# Reviewing a minibinder against a DUF3168 domain-containing protein

A tryptophan, set among histidines and a phenylalanine on the target's strands, marked the binding site on this DUF3168 domain-containing protein. Two arginines lay on a strand of the same site, and the loops carried several acidic residues.

Target sequence: MTIPPPVSPMLAIQGAIRSLLVADAQLQTLGVSVYDYLPENVPYPFIVIGEATEVPANAHDRHGWETVPTLHVWDQYRGFKRVLQIGGRLTALLDHQPLAVPGYDHVVTRFEFAQPLTDPEPPGDIRHLVQRYRVVTAQPV

Starting minibinder, 71 residues: ESAEELAERIVRRYVPDATWRLKFHRRPGRYYELLVRVPGKGVPPLVDFAASQFIEEQVEAAMAEVRREAQ

Predicted structure:
Amino acid sequence: MTIPPPVSPMLAIQGAIRSLLVADAQLQTLGVSVYDYLPENVPYPFIVIGEATEVPANAHDRHGWETVPTLHVWDQYRGFKRVLQIGGRLTALLDHQPLAVPGYDHVVTRFEFAQPLTDPEPPGDIRHLVQRYRVVTAQPV
Amino acid sequence: ESAEELAERIVRRYVPDATWRLKFHRRPGRYYELLVRVPGKGVPPLVDFAASQFIEEQVEAAMAEVRREAQ
Repeated sequence: MTIPPPVSPMLAIQGAIRSLLVADAQLQTLGVSVYDYLPENVPYPFIVIGEATEVPANAHDRHGWETVPTLHVWDQYRGFKRVLQIGGRLTALLDHQPLAVPGYDHVVTRFEFAQPLTDPEPPGDIRHLVQRYRVVTAQPV
Repeated sequence: ESAEELAERIVRRYVPDATWRLKFHRRPGRYYELLVRVPGKGVPPLVDFAASQFIEEQVEAAMAEVRREAQ
């Protein structure tokens, strides 16, 4: 059997992450909404599944991929406590956890990076947490 | 000096062969997203800055880390 053509998993990974987060009872309890686009007048707190970067990570006779989606947590709260609570749950859901990526074999998801930010707009109560996860997948043979 | 000129000057200083992309986001809050691609490395690092933090010192600190990880 010939190797199938390369097909980026980026859309499938974004959808898989969204489905996982939307279904999570602890995020629901924290009152967090999840978006892959940002509608107008979104109530805090919320998560935006942002743009990803991606490169091929081919093995012998299969197309492999390293995809790094970005998750953005936004909150209106004086301090970082709530965005860090939400971020901790995101890591628990994703780091070294299986991810059902339709059309691909999931190899691993690893927490890569987090950075809290304070939005500079007065009165300075907007908090933003950026997280990145490295998702390694392979196309089926 | 524009954000793009600052990015080129600092990125080039730390990783001479890098390519980069800079995106400014306005909503829901204001921040810069700097993608730096290091030739021969895997998925490129992205560094995010609140708009008030896209300044020479902070970009240099981020690029020092990118260089360290590229070794």

All structures and binding outcomes described here came from computation, and none was measured in an experiment.

In the starting model, binder Pro28 and Tyr31 both lay against target Trp74. Binder Arg27 and Arg30 reached toward the target's loops, while the binder's third strand presented Val43, Leu46 and Asp48 to the surface around target Thr53 and Arg132. Each design was made from, and compared with, the best one so far, called the reference. Mutations always refer to the binder.

## Val43Tyr

Val43Tyr left predicted affinity about the same. On the third strand, the valine had contacted target Thr53, Val55, Glu66, Val68 and Arg134. Tyrosine kept the last two and hydrogen-bonded to Thr53, but gave up Val55 and Glu66. The gain and losses may have cancelled, and the mutation was not kept.

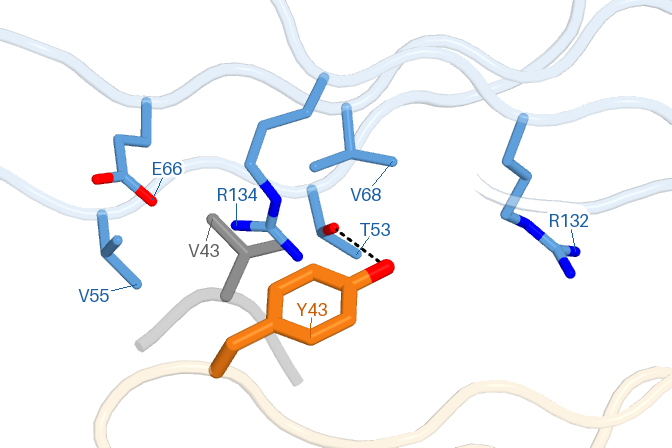
Val43Tyr near target Thr53, Val68 and Arg134, with the old side chain gray, the new one orange and target residues blue. Each close-up shows one of several predicted models, with close polar atoms joined by dashes; the text follows the consensus of the predictions, so the two can differ.

## Pro28Ile/Arg30Ala/Asp48Gly

Predicted binding was weaker with Pro28Ile/Arg30Ala/Asp48Gly. In the reference, loop residue Pro28 sat against target Leu38, Phe46 and Trp74, while binder Arg30 and Asp48 formed salt bridges with target Glu121 and Arg132, respectively. The design could not be placed reliably and was dropped. Removing two charge pairs was a plausible cause, though inseparable from the proline's loss.

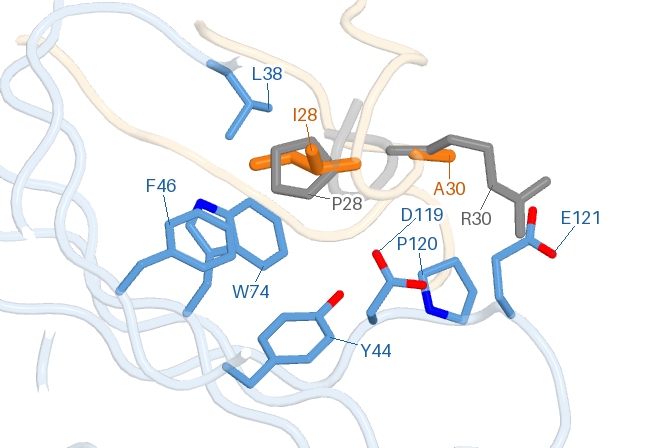
Pro28Ile and Arg30Ala with target Leu38, Phe46, Trp74 and Glu121.

## Tyr31Met/Glu33Arg

Tyr31Met/Glu33Arg, on the second strand, lowered predicted affinity. The tyrosine had rested against target His72, Trp74 and His128, and the glutamate had paired with target Arg132 despite lying near target Glu51. Arginine might have relieved that acidic repulsion only to meet another positive charge, and methionine offered no ring. No dependable binding mode emerged to test either idea, and the reference stood.

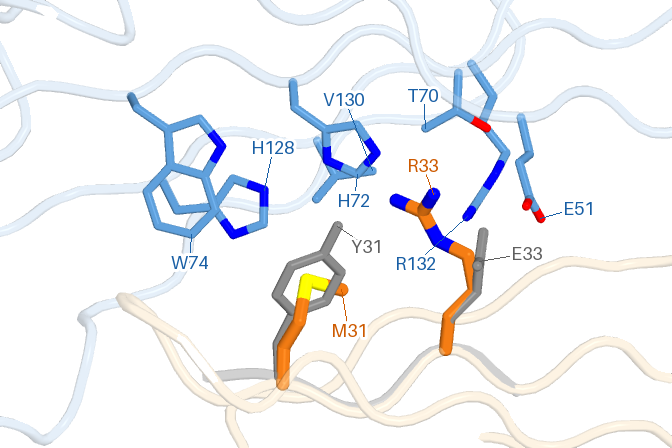
Tyr31Met/Glu33Arg laid onto the reference pose, near target Glu51, His72, Trp74 and Arg132.

## Pro28Trp/Leu46Ser

Pro28Trp/Leu46Ser weakened predicted binding and was set aside. Tryptophan may have been too large for the proline's place beside target Leu38, Phe46 and Trp74. Serine removed most of a nonpolar third-strand side chain that had lain against target Thr53 and Arg132. With the binder's position uncertain, either could have been responsible.

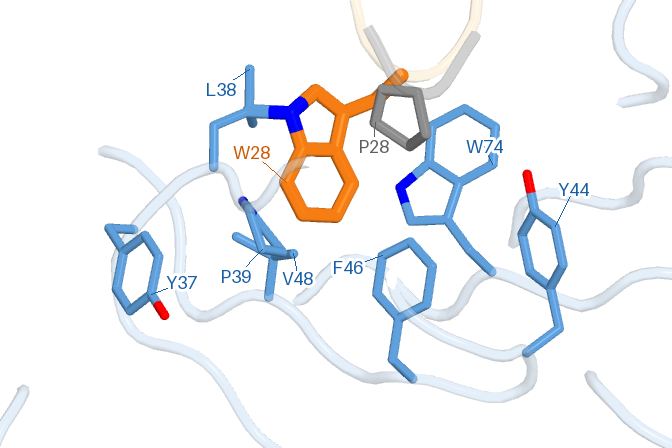
Pro28Trp among target Leu38, Tyr44, Phe46 and Trp74.

## Arg27Phe/Pro44Ala

With Arg27Phe/Pro44Ala, predicted affinity was higher. In the loop, phenylalanine kept the arginine's contact with target Leu38 but lost its hydrogen bonds to the backbone of Leu38 and Pro39. On the third strand, the proline had grazed target Thr53 and Val55, and alanine grazed only Thr53.

Elsewhere, binder Pro28 gained contact with target Tyr44, and binder Arg30 traded a backbone hydrogen bond to target Asp119 for a salt bridge. Binder Glu33 lost its bridge to target Arg132, and binder Asp48 its backbone bond to target Gln115. These mixed changes did not clearly explain the gain. Both mutations entered the reference.

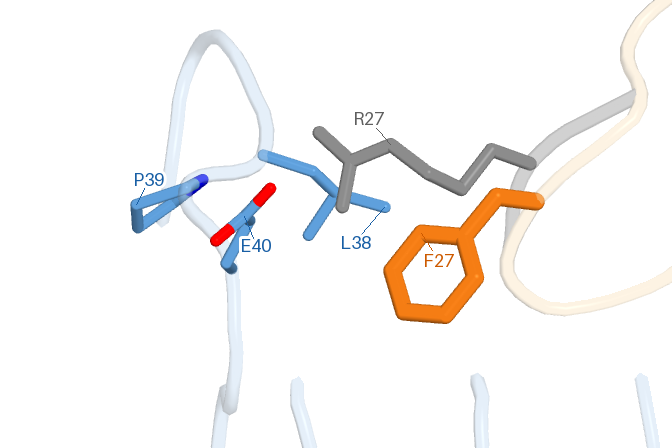
Arg27Phe beside target Leu38, Pro39 and Glu40.

## Tyr31Trp

Tyr31Trp made predicted binding much weaker. The tyrosine's fit against target His72, Trp74 and His128 gave way to an unreliable model of the complex. As a lone mutation, this showed that aromatic character was not enough, perhaps because the larger ring did not fit. Tyrosine stayed.

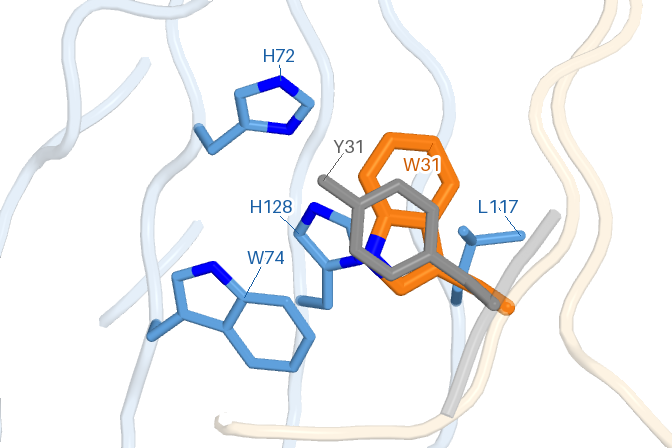
Tyr31Trp with target His72, Trp74, Leu117 and His128.

## Phe27Ile/Arg30Trp/Asp48Glu

Predicted affinity fell far below the reference with Phe27Ile/Arg30Trp/Asp48Glu. Isoleucine changed the shape facing target Leu38, and tryptophan removed the charge that had paired with target Asp119 and Glu121. Glutamate lengthened the acid beside target Val130 and Arg132. The lost positive charge was a reasonable suspect, but the model was too uncertain to assign blame, and none was kept.

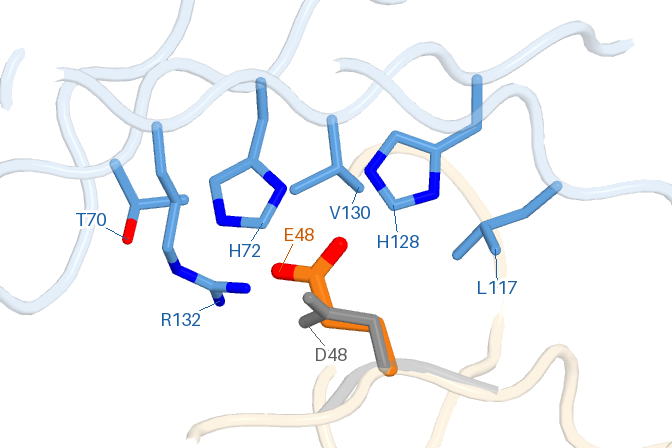
Asp48Glu superimposed on the reference pose, near target Val130 and Arg132.

## Tyr31Ser/Phe49Val

Tyr31Ser/Phe49Val gave far weaker predicted binding and was discarded. Serine was probably too small to replace the ring against target His72, Trp74 and His128, whereas the third-strand phenylalanine had only brushed target Leu117. That pointed toward position 31, although the design had no trustworthy placement and valine could have affected the binder's fold.

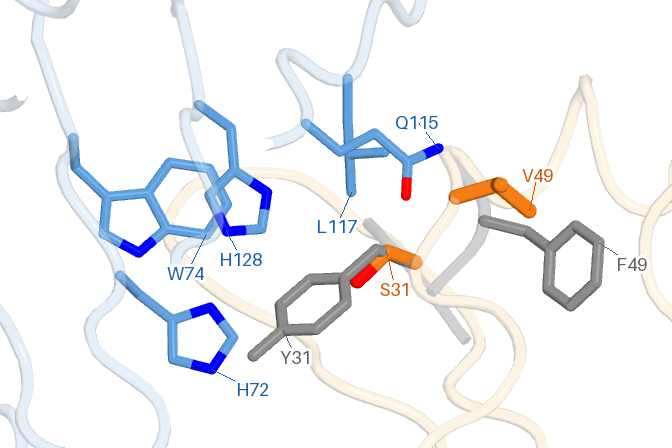
Tyr31Ser/Phe49Val overlaid on the reference pose, with target His72, Trp74, Leu117 and His128.

## Arg21Met/Tyr31Phe/Glu33Arg

Much lower predicted affinity followed Arg21Met/Tyr31Phe/Glu33Arg. Methionine removed a first-strand salt bridge to target Glu51, arginine reversed a charge near that same acid, and phenylalanine deleted the hydroxyl from the ring beside target Trp74. The new contacts could not be established, and three simultaneous mutations left the hydroxyl's value unknown. The reference was unchanged.

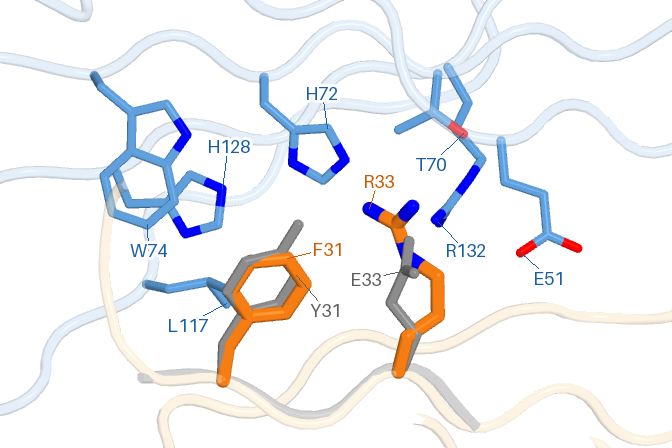
Tyr31Phe and Glu33Arg laid onto the reference pose, with target Glu51, His72, Trp74 and Arg132.

## Gly29Thr

Gly29Thr made little difference to predicted binding. The loop glycine had scarcely reached target Trp74, while threonine lay against both Trp74 and Ile126. Binder Asp48 also recovered its backbone hydrogen bond to target Gln115. The added contacts brought no evident benefit, so glycine remained.

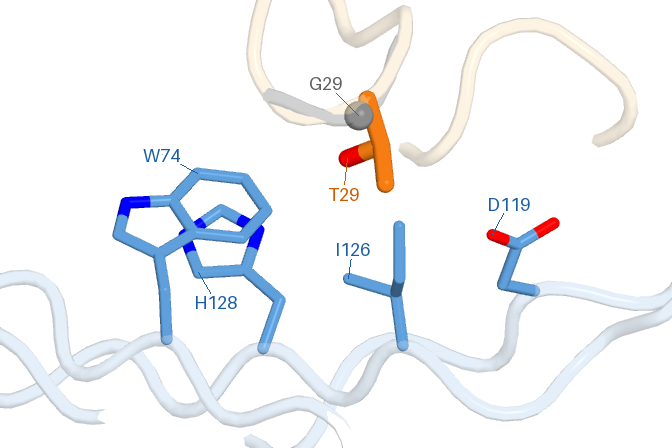
Gly29Thr next to target Trp74 and Ile126.

## Arg21Lys/Tyr31Gln

For Arg21Lys/Tyr31Gln, predicted affinity was far lower. Lysine preserved the charge that had paired with target Glu51, but glutamine replaced the ring beside target His72, Trp74 and His128 with a flexible amide. The latter seemed the likelier cause, though no reliable complex supported that inference. Neither was retained.

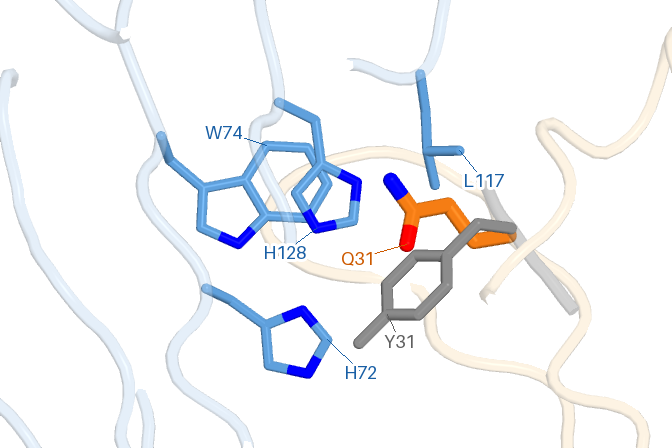
Tyr31Gln placed on the reference pose, among target His72, Trp74 and His128.

## Arg21His/Ser52Val

Arg21His/Ser52Val sharply weakened predicted binding and was not adopted. Histidine, shorter and mostly neutral, was unlikely to sustain the salt bridge to target Glu51. Valine added a branch where the loop serine had met target Pro120. The binder's placement became doubtful, and the two effects could not be separated.

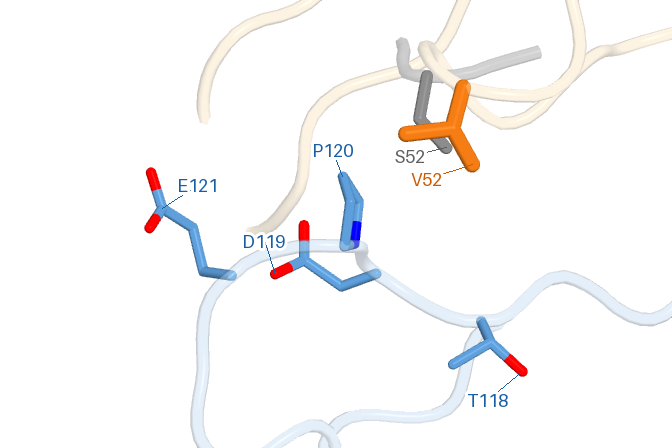
Ser52Val beside target Asp119, Pro120 and Glu121.

## Phe27Arg/Leu46Ile/Ala64Glu

Predicted binding was stronger with Phe27Arg/Leu46Ile/Ala64Glu. The restored arginine kept contact with target Leu38, hydrogen-bonded to the Pro39 backbone and formed a salt bridge with Glu40. Isoleucine, whose branched shape suits strands, kept the leucine's packing and backbone bond with target Arg132 and added Thr53. Binder Val43 gained contacts with target Glu54 and Glu66, while position 64, on the second helix, had no consistent target contact before or after.

All three were carried forward, with no way to credit one. Arginine's return cautioned against attributing the earlier gain to phenylalanine.

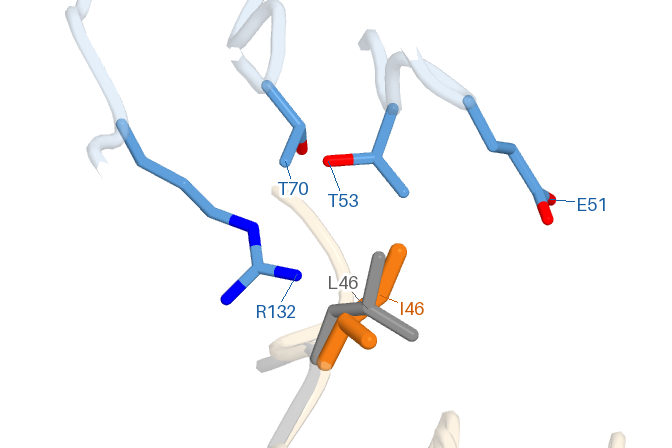
Leu46Ile with target Glu51, Thr53 and Arg132.

## Gly42Tyr

Gly42Tyr lowered predicted affinity greatly. The third-strand glycine had only skimmed target Val55, yet with tyrosine the binder had no convincing position. So slight a contact did not explain the loss. The ring may have lacked room, or the backbone may have needed glycine's flexibility. Glycine was retained.

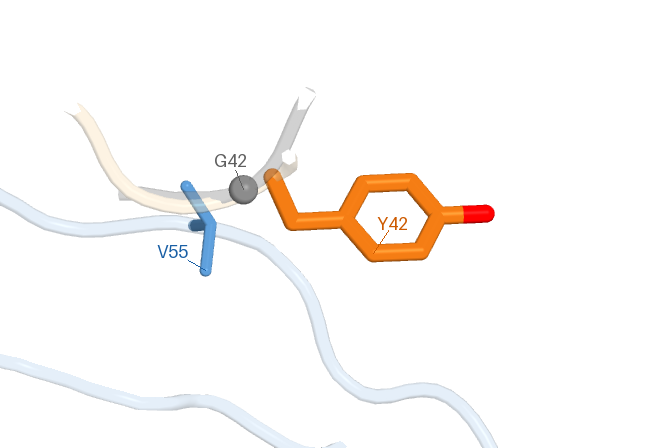
Gly42Tyr beside target Val55.

## Pro28Glu/Asp48Val

Pro28Glu/Asp48Val left predicted binding far weaker. Glutamate put a charge where proline had nestled among target Leu38, Tyr44, Phe46 and Trp74, and valine removed the charge paired with target Arg132. Both appeared chemically mismatched, although the resulting geometry was uncertain. The reference held.

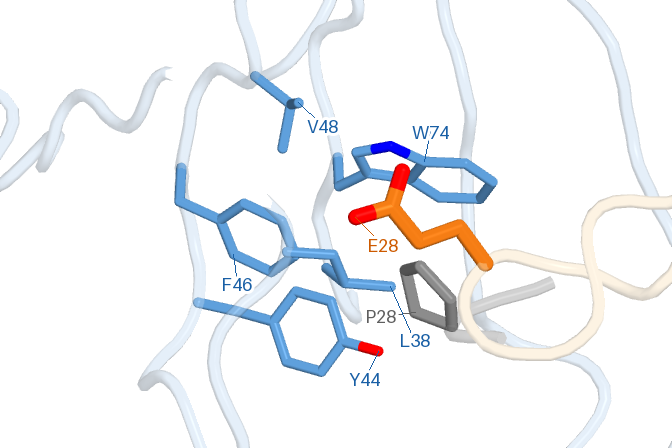
Pro28Glu overlaid on the reference pose, among target Leu38, Tyr44, Phe46 and Trp74.

## Arg27Met/Tyr31Leu

Predicted affinity was much lower for Arg27Met/Tyr31Leu. Methionine could not reproduce the arginine's polar bonds to target Pro39 and Glu40. Leucine lacked the flat ring that had met target His72, Trp74, Leu117 and His128. Either loss might have explained why the design found no reliable seat, and it went no further.

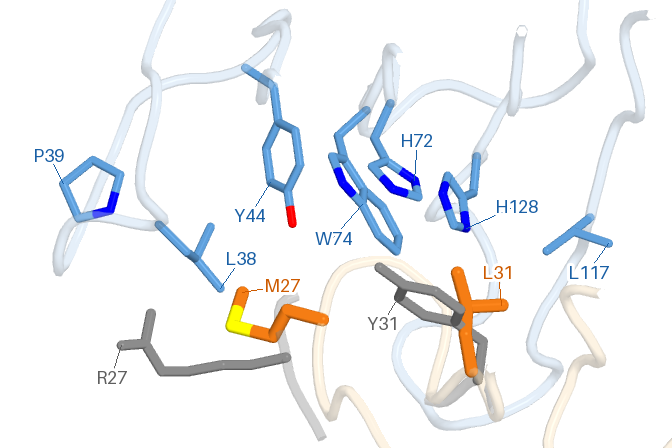
Arg27Met/Tyr31Leu laid onto the reference pose, with target Leu38, Pro39, Trp74 and His128.

## Pro45Glu

Pro45Glu raised predicted affinity and was kept. The third-strand proline had made no consistent target contact, and glutamate only lightly touched target Thr53 and Arg134. Binder Ala44 settled against Thr53 and binder Ser52 gained a backbone hydrogen bond to target Asp119, while binder Val43 lost target Thr53, Glu54 and Val55. Removing proline may have made the strand more regular, and attraction to Arg134 may have helped.

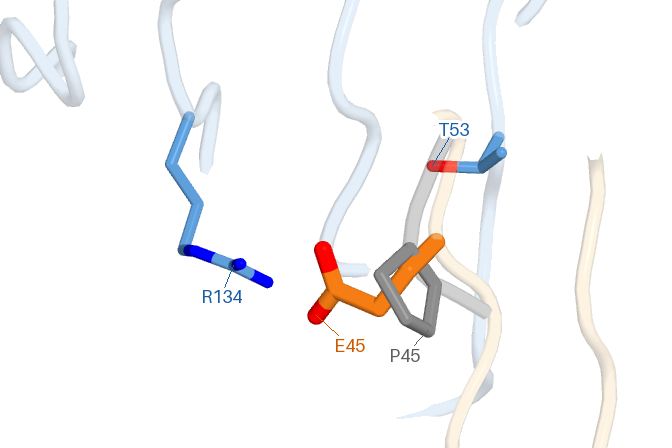
Pro45Glu near target Thr53 and Arg134.

## Pro44Ala/Pro45Glu/Leu46Ile/Ala64Glu

The best design overall carried Pro44Ala/Pro45Glu/Leu46Ile/Ala64Glu, and its predicted binding was far stronger than that of the start, with a confidently modelled interface.

Final sequence: ESAEELAERIVRRYVPDATWRLKFHRRPGRYYELLVRVPGKGVAEIVDFAASQFIEEQVEAAMEEVRREAQ

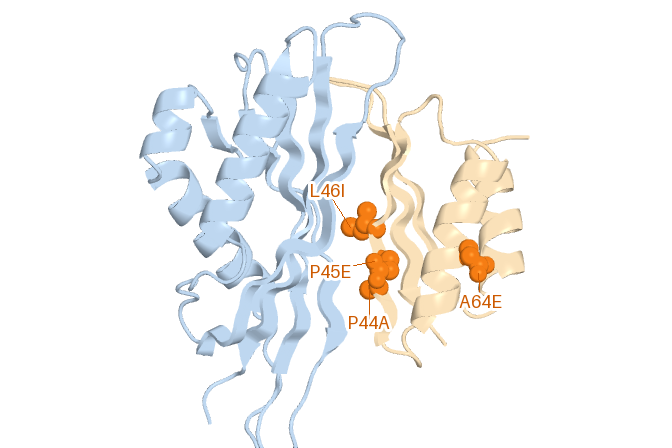
The whole final complex, with the target pale blue, the binder pale orange and side chains that differ from the start as orange spheres.

## What the predictions favored

Around target Trp74, the predictions favored a compact proline at binder position 28 and tyrosine at 31. Every design replacing either had weaker predicted binding, although only Tyr31Trp was tested alone.

Complementary charges surrounded this pair: binder Arg21 met target Glu51, binder Arg30 met target Asp119 and Glu121, and binder Asp48 met target Arg132. Their individual value remained an inference from combined mutations. Binder Ala51 and Ser52 added backbone bonds to target Asp119, and position 27 accommodated arginine or phenylalanine against target Leu38.

Along the third strand, the favored combination was alanine at 44 and glutamate at 45 in place of prolines, with isoleucine at 46 against target Glu51, Thr53 and Arg132. The larger side chains tried at 29 and 43 offered no clear gain. The predictions argued against tryptophan at 31 and tyrosine at 42 and, less directly, against disturbing Pro28 or removing the paired charges.